The target was a bacterial cysteine-rich small domain-containing protein: MSENYKFVQNTKCEYFPCHKVKNKDKFNCLFCFCPLYMLKDKCGGNFKYKNGIKDCSDCTIPHSENGYDYIMSKMDEVIKKGSERD

The starting binder was an antibody Fv: VH: EVQLVESGGGLVQPGGSLRLSCAASGFTINNYTMHWVRQAPGKGLEWVARINPKRDYERYADSVKGRFTISADTSKNTAYLQMNSLRAEDTAVYYCARLYSHYKDEDDDEAYWGQGTLVTVSS VL: DIQMTQSPSSLSASVGDRVTITCRASQDIKYGLNDDVAWYQQKPGKAPKLLIYWADDLQSGVPSRFSGSGSGTDFTLTISSLQPEDFATYYCQQEFNGLYTFGQGTKVEIK

Predicted structure:
């Protein structure tokens, strides 16, 4: 019945909410450390490279109320990347 | 109070280059996201580019990507738009603007626009 | 680039009329942090003026006859009782992933 697994707020985080938000009740922290990072330029998010390091600090997709659905839609690609053997 | 003044518009040949300036007063541009928005004669508004100088972060519309570069000189409180490989369809009034953003340290809930500067790309 | 469709392209109305303008945002709006739709008014020879931000928040100093609403991908600007100074062109604007897009505009003319 519930979909609690899609959403969590860390309201005790010193930076909460870490972006300007209209409605704090809809601010999602579940994927604050976004798994799509390893998709490099193909994550579909808002990123830049700073000194060769991918910087996603301006990306708000993980924090959106529906961010779970977006991120999970690309998880097969993440799993494929993570399963590549050295 | 808050003012944005564009300059640098003019007539330029196709394939040419032009640099627009946006002098800001009443606020420090390093602390805000600055935009260029253009409007072709008799047409609607088209977003062109944005920069957040503090975050060293720029984005561009697909129509100008690779040809235009937005930049800022925080010591002069001025944003710039370097336009290269100009085409007839780039003909427009170019506005400098401060629009809404998601950054918490940009607490101003208002939008500000300059008066615009005309760029004409014609043989 | 994100897509935004605005309608109608023009309309004629009388002072006192209720006017409704619609925009359809791209599906990306559902993954945005806020309802990142704004409405602007532009008069000839002037820069645009912000009316509404985050779909339904009225900008300071804007008369209360202006209101915004939205559901799913559909967003609406309403002028409850049109005044002589409201004859202008109106634009919606969407933001997603640091990219911005304007609707094509709606010219509101005196009947």
């Amino acid at each position: 019945m519930s979909e609690n697994y899609k959403f969590v707020q860390n309201t005790k985080c010193e930076y909460f909410p870490c972006h300007k938000v209209k409605n704090k009740d809809k601010f999602n922290c579940l994927f604050c450390f976004c798994p799509l990072y390893m998709l490099k330029d193909k994550c579909g998010g808002n990123f830049k490279y700073k000194n060769g390091i991918k910087d996603c600090s301006d990306c708000t997709i993980p924090h959106s109320e529906n961010g779970y659905d977006y991120i999970m839609s690309k998880m097969d690609e993440v799993i494929k990347k993570g399963s590549e053997r050295d | 109070e808050v003012q944005l003044v564009e300059s640098g518009g003019g007539l330029v040949q196709p394939g040419g280059s032009l640099r627009l300036s946006c002098a800001a007063s009443g606020f420090t541009i390093n602390n805000y996201t600055m935009h260029w928005v253009r409007q072709a004669p008799g047409k609607g508004l088209e977003w062109v580019a944005r920069i957040n100088p503090k975050r060293d972060y720029e984005r561009y519309a697909d129509s100008v990507k690779g040809r235009f570069t937005i930049s800022a000189d925080t010591s002069k409180n001025t944003a710039y738009l370097q336009m290269n490989s100009l085409r007839a369809e780039d003909t427009a009034v170019y506005y400098c603007a401060r629009l809404y953003s998601h950054y918490k340290d940009e607490d101003d809930d208002e939008a500000y626009w300059g008066q615009g500067t005309l760029v004409t790309v014609s043989s | 680039d994100i897509q935004m469709t605005q309608s109608p392209s023009s309309l004629s109305a009388s002072v006192g009329d209720r006017v409704t303008i619609t925009c359809r945002a791209s599906q990306d709006i559902k993954y945005g942090l806020n309802d990142d739709v704004a409405w602007y008014q532009q008069k000839p020879g002037k820069a645009p003026k912000l009316l509404i931000y985050w779909a339904d928040d009225l900008q300071s100093g804007v008369p209360s006859r202006f209101s915004g609403s939205g559901s799913g991908t559909d967003f609406t600007l309403t002028i409850s009782s049109l005044q002589p100074e409201d004859f202008a062109t109106y634009y919606c604007q969407q933001e997603f992933n640091g990219l911005y897009t304007f609707g094509q505009g709606t010219k509101v003319e005196i009947k």

H: and L: mark heavy- and light-chain residues, numbered sequentially along each chain; unprefixed residues belong to the target. The site consisted mostly of loops. CDR-H2 faced N46, K48 and D58, while CDR-H3, CDR-L1 and CDR-L2 gathered around the stretch from P17 to K22. CDR-L1 also reached F27, H63 and Y70, and CDR-L3 met G45, N46 and I61. All structures and binding effects described here were computed, not measured.

The first mutant was H:Y57K + H:K104G. The tyrosine had hydrogen-bonded to N46 and rested against K48; the lysine had lain along C18, H19 and K20, bonding to the P17 backbone. Predicted binding was essentially unchanged, and the starting design remained the parent. H:K57 formed a salt bridge with D55, as did H:E58 with K48, perhaps offsetting the contacts that glycine gave up.

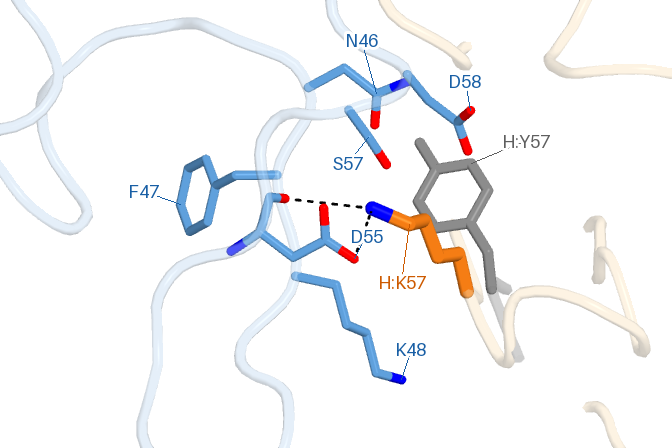
H:Y57K is shown near N46, K48 and D55, with the old side chain gray, the new one orange and target residues blue. Each close-up shows one of several predicted models, with close polar atoms joined by dashes; the description keeps to bonds found in a majority of the models.

In L:K30I + L:D57Q, the lysine had bonded to N66 through its backbone, and the aspartate had only grazed K22. Predicted binding improved, making this the new parent. Both replacements kept those contacts, and H:H102 settled against H19, but such small differences did not clearly explain the gain.

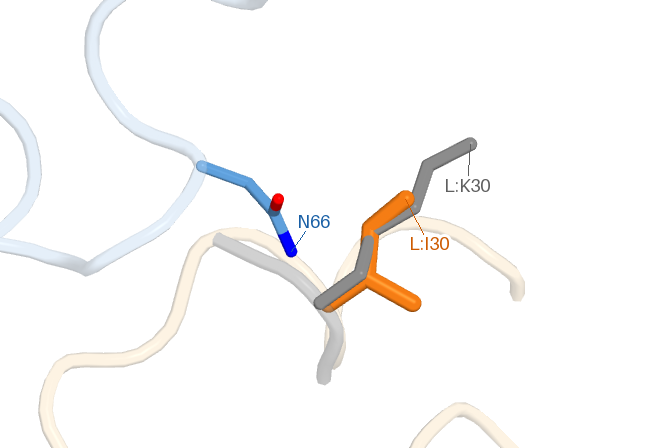
L:K30I is shown beside N66.

H:S101G + L:G32N + L:N34F altered two residues that brushed K20 and S64, respectively, and an asparagine that hydrogen-bonded to the backbone of K20 and K22. The combination was predicted to destabilize the complex greatly and was dropped. No reliable bound structure emerged. Phenylalanine cannot make the asparagine's hydrogen bonds, though adding and removing glycines could also have disturbed the loops.

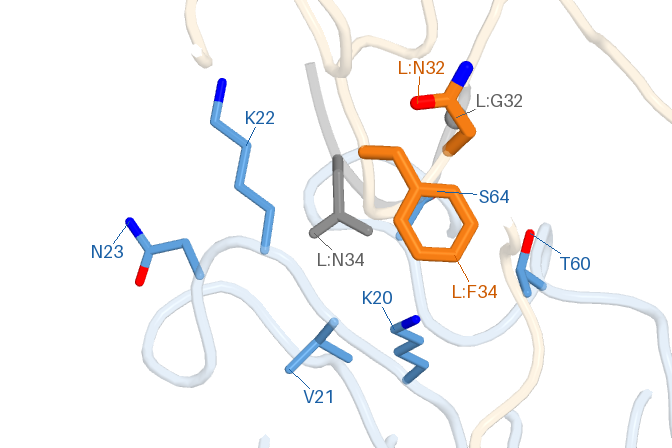
L:N34F and L:G32N are shown with K20, V21, K22 and S64.

Next came L:Y31W + L:N34Y, replacing the same asparagine and a tyrosine that lay against N66 and Y70 with its backbone bonded to S64. Predicted binding fell sharply, so the parent stayed. Again the binder could not be placed with confidence. An aromatic ring at L:34 was the shared suspect, although it was never tested alone.

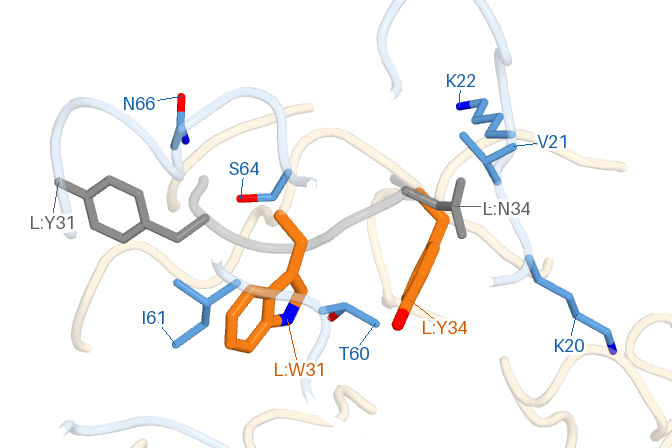
L:Y31W and L:N34Y are shown with V21, K22, S64 and N66.

H:N52R + L:G32S + L:N34D revisited the glycine near S64 and the asparagine on V21 and K22, along with H:N52, which had no lasting target contact. This mutant was predicted to stabilize the complex and became the parent. H:R52 formed a salt bridge with D58, and H:R55 gained one with D55. L:D34 stayed against V21 and K22, now bonding to the backbone of K22 and N23. Better charge pairing may have contributed on both chains.

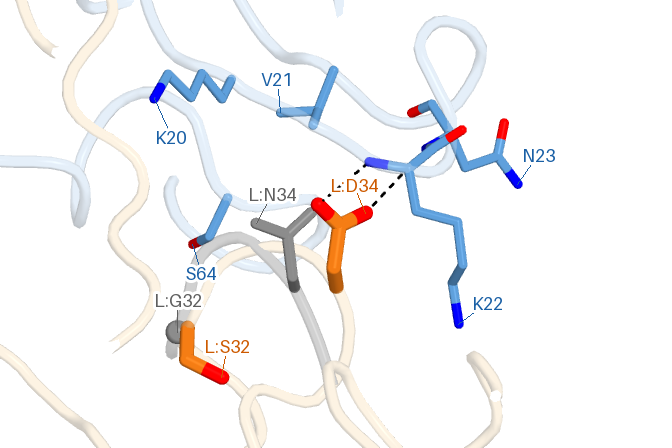
L:N34D and L:G32S are shown with V21, K22, N23 and S64.

Neither residue replaced in H:Y100P + H:A111G had touched the target consistently. Predicted binding improved, and both substitutions were carried forward. The new residues made no steady contact either, but H:Y57 shifted from N46 toward K50 and D55. Proline restricts a backbone and glycine frees it, so an indirect effect through the shape of CDR-H3 was plausible.

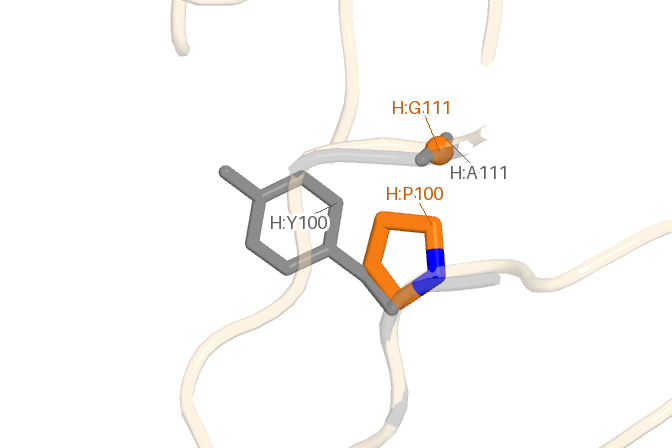
H:Y100P and H:A111G are shown, with no target residue near enough to draw.

H:D56Y + L:D34L replaced two aspartates, the first bonded through its backbone to K48, the second to the backbone of K22 and N23. Modelled binding was greatly reduced, and the pair was discarded. H:Y56 hardly reached K48, while L:L34 lay against K20, V21 and K22 without the aspartate's hydrogen bonds. Together with the aromatic variants, this suggested that nonpolar contact could not replace a small polar group at L:34.

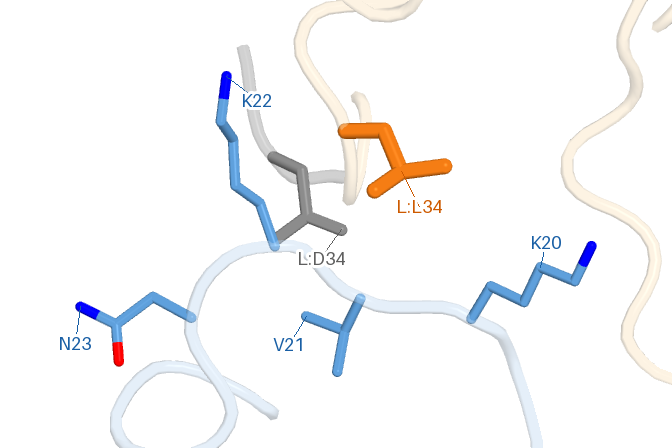
L:D34L is shown against K20, V21, K22 and N23.

In H:R55E + H:D107Y, the arginine had paired with D55 and hydrogen-bonded to S57 and K50, and the aspartate's backbone had bonded to K20. The substitutions were predicted to destabilize the complex and were not kept. H:E55 paired with K48 but sat close to D58, which lost its salt bridge to H:R52; H:Y107 made no lasting target contact. Repulsion from D58 was a likely contributor.

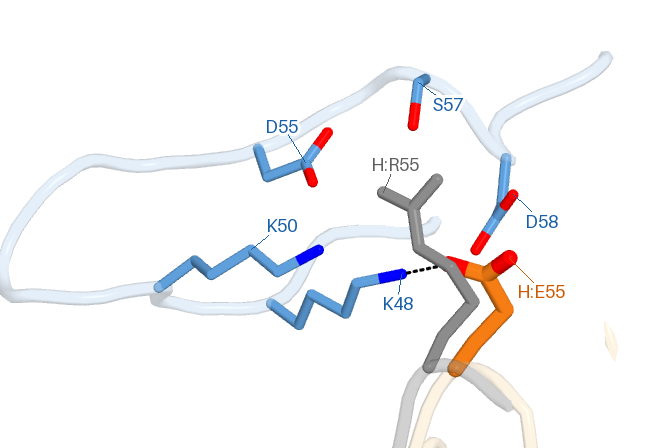
H:R55E is shown among K48, K50, D55, S57 and D58.

H:Y103V + H:K104Y replaced a tyrosine that bonded to N46 and leaned on D58, and a lysine that touched C18 and bonded to the backbone of Y15 and P17. Predicted binding stayed about level, leaving the parent in place. Both new residues only skimmed the target, while H:Y57 gained bonds to the backbone of D55 and S57. The old side chains seemed dispensable despite their contacts, in line with the earlier glycine at H:104.

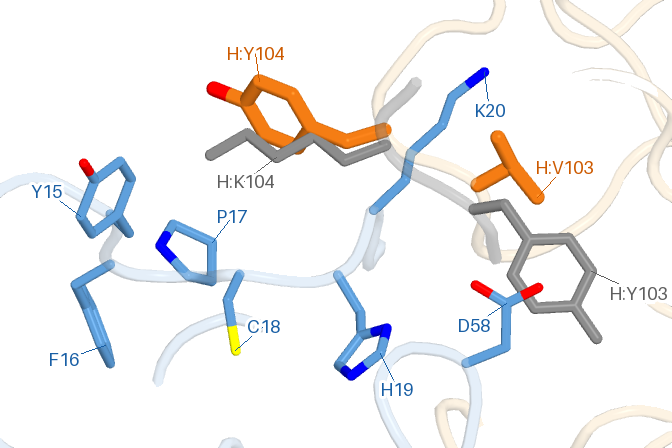
H:K104Y and H:Y103V are shown with Y15, P17, H19, K20 and D58.

The next mutant was H:Y57D + L:L33V. The tyrosine had spanned K48, K50, D55 and D58, and the leucine had nestled among H19, V21, F27, T60, H63 and S64. Predicted binding was reduced, and the parent was retained. H:D57 still touched K48 but brought negative charge near D58, and the shorter valine no longer reached H19 or F27. Either repulsion or poorer filling could have been responsible.

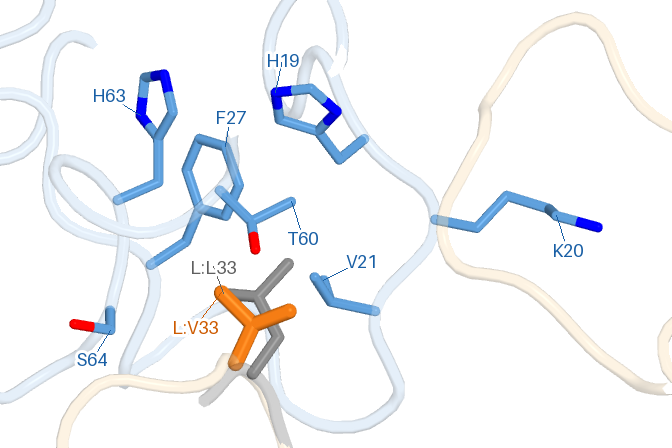
L:L33V is shown among H19, V21, F27, T60 and H63.

H:Y103L + L:F96S changed the tyrosine on N46 and D58 and a phenylalanine resting against I61. Predicted binding was greatly reduced, and the parent stood. H:L103 only grazed K20 and D58, and L:S96 lost hold of the target. Since valine had been tolerated at H:103, losing the hydrophobic contact with I61 seemed the likelier cause.

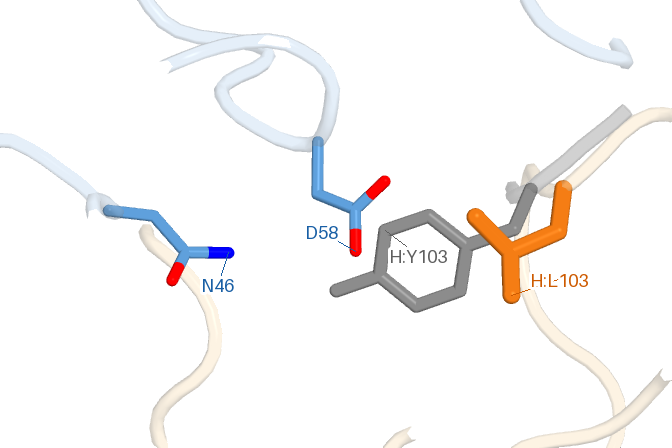
H:Y103L is shown with N46 and D58.

H:Y103S + H:D108N replaced that same tyrosine and an aspartate paired with K20. With predicted binding improved, this became the parent. Both new residues merely brushed K20, but H:R50 gained a salt bridge with D58, and H:E106 one with K20. The small serine may have made room for better charge pairing, though neither substitution was tested alone.

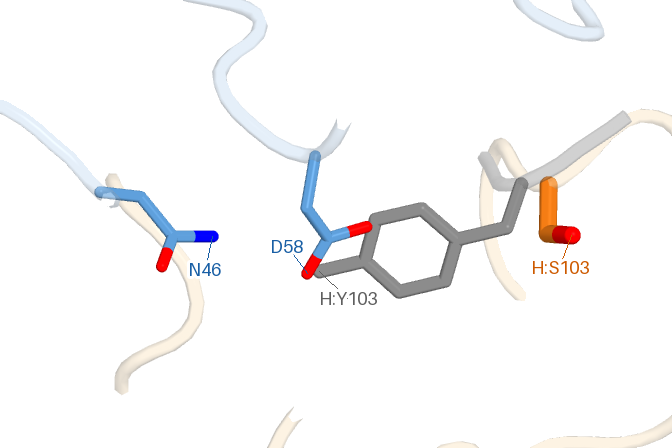
H:Y103S is shown with N46 and D58.

In H:S101Y + H:K104Q, the serine had skimmed K20, and the lysine had lain along C18 to K20, bonded to the P17 backbone. The pair was predicted to destabilize the complex and was set aside. H:Y101 reached D58 and H:Q104 kept the P17 bond, but H:E106 lost its salt bridge and L:L33 slipped off F27. Given the earlier tolerance at H:104, bulk at H:101 was the likelier problem.

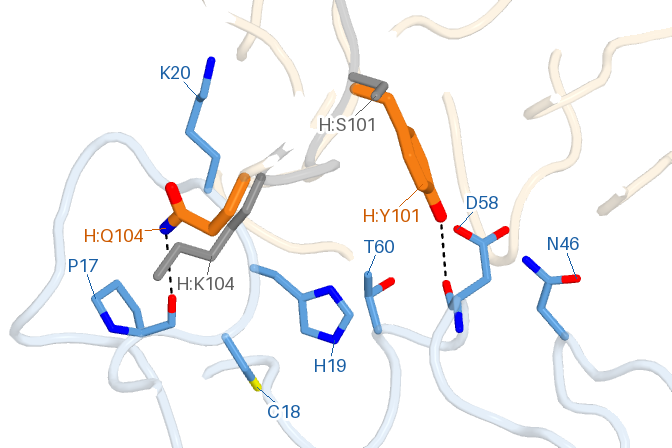
H:K104Q and H:S101Y are shown with P17, H19, K20 and D58.

H:S101T + H:D109M altered the serine beside K20 and an aspartate salt-bridged to that lysine. Predicted binding was reduced, so neither was kept. H:T101 still only grazed K20, while H:M109 lay against it uncharged, and the H:E106 salt bridge vanished too. Weaker charge pairing around K20 was a plausible explanation.

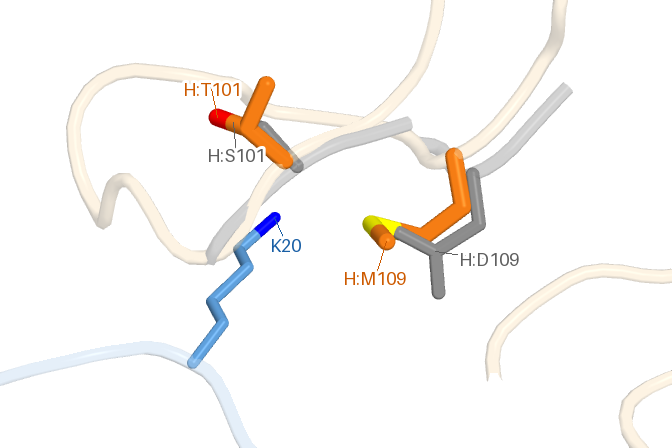
H:D109M and H:S101T are shown beside K20.

H:R50L + H:R59T + L:Y31I changed an arginine paired with D58, another bonded to N46, and the tyrosine on N66 and Y70. A large loss of predicted binding followed, and none was adopted. H:L50 lost touch with the target, H:T59 scarcely met N46, and L:I31 contacted I61, N66 and Y70 but lacked the backbone bond to S64. The lost polar interactions probably mattered, though their shares could not be separated.

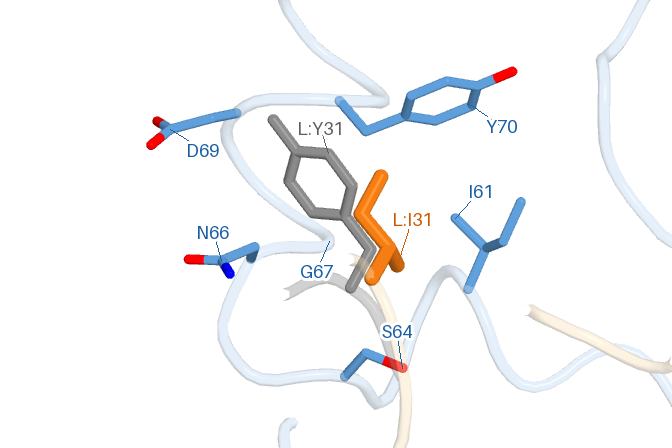
L:Y31I is shown with I61, S64, N66 and Y70.

The best design carried H:N52R + H:Y100P + H:Y103S + H:D108N + H:A111G and L:K30I + L:G32S + L:N34D + L:D57Q. Its interface was confidently modelled, and its predicted binding was far better than at the start: VH: EVQLVESGGGLVQPGGSLRLSCAASGFTINNYTMHWVRQAPGKGLEWVARIRPKRDYERYADSVKGRFTISADTSKNTAYLQMNSLRAEDTAVYYCARLPSHSKDEDNDEGYWGQGTLVTVSS VL: DIQMTQSPSSLSASVGDRVTITCRASQDIIYSLDDDVAWYQQKPGKAPKLLIYWADQLQSGVPSRFSGSGSGTDFTLTISSLQPEDFATYYCQQEFNGLYTFGQGTKVEIK

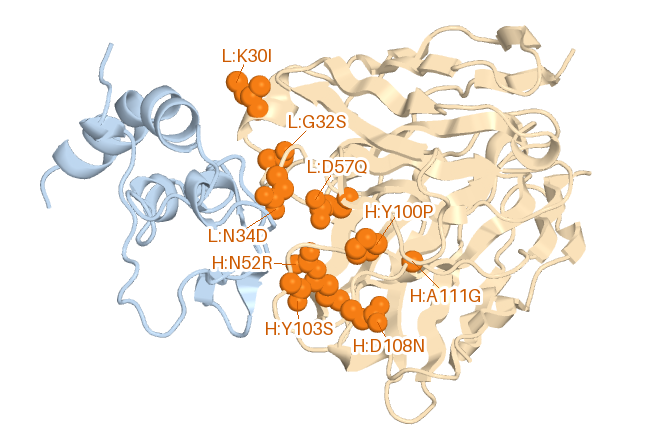
The final complex is shown with the target pale blue, the binder pale orange and the substituted side chains as orange spheres.

The predictions favored matched charges: arginines at H:50 and H:52 for D58, and acidic residues at H:56 and H:58 for K48, H:106 and H:109 for K20, and L:56 for K22. They also favored leucine at L:33 reaching F27, phenylalanine at L:96 on I61, tyrosine at L:31 on Y70, arginine at H:59 on N46, and a small polar residue at L:34 bonding to the target backbone. Although substitutions always came in groups, the results argued against aromatic or nonpolar residues at L:34, acids at H:55 or H:57 near D58, bulk at H:101, and shorter side chains at L:33 or L:96.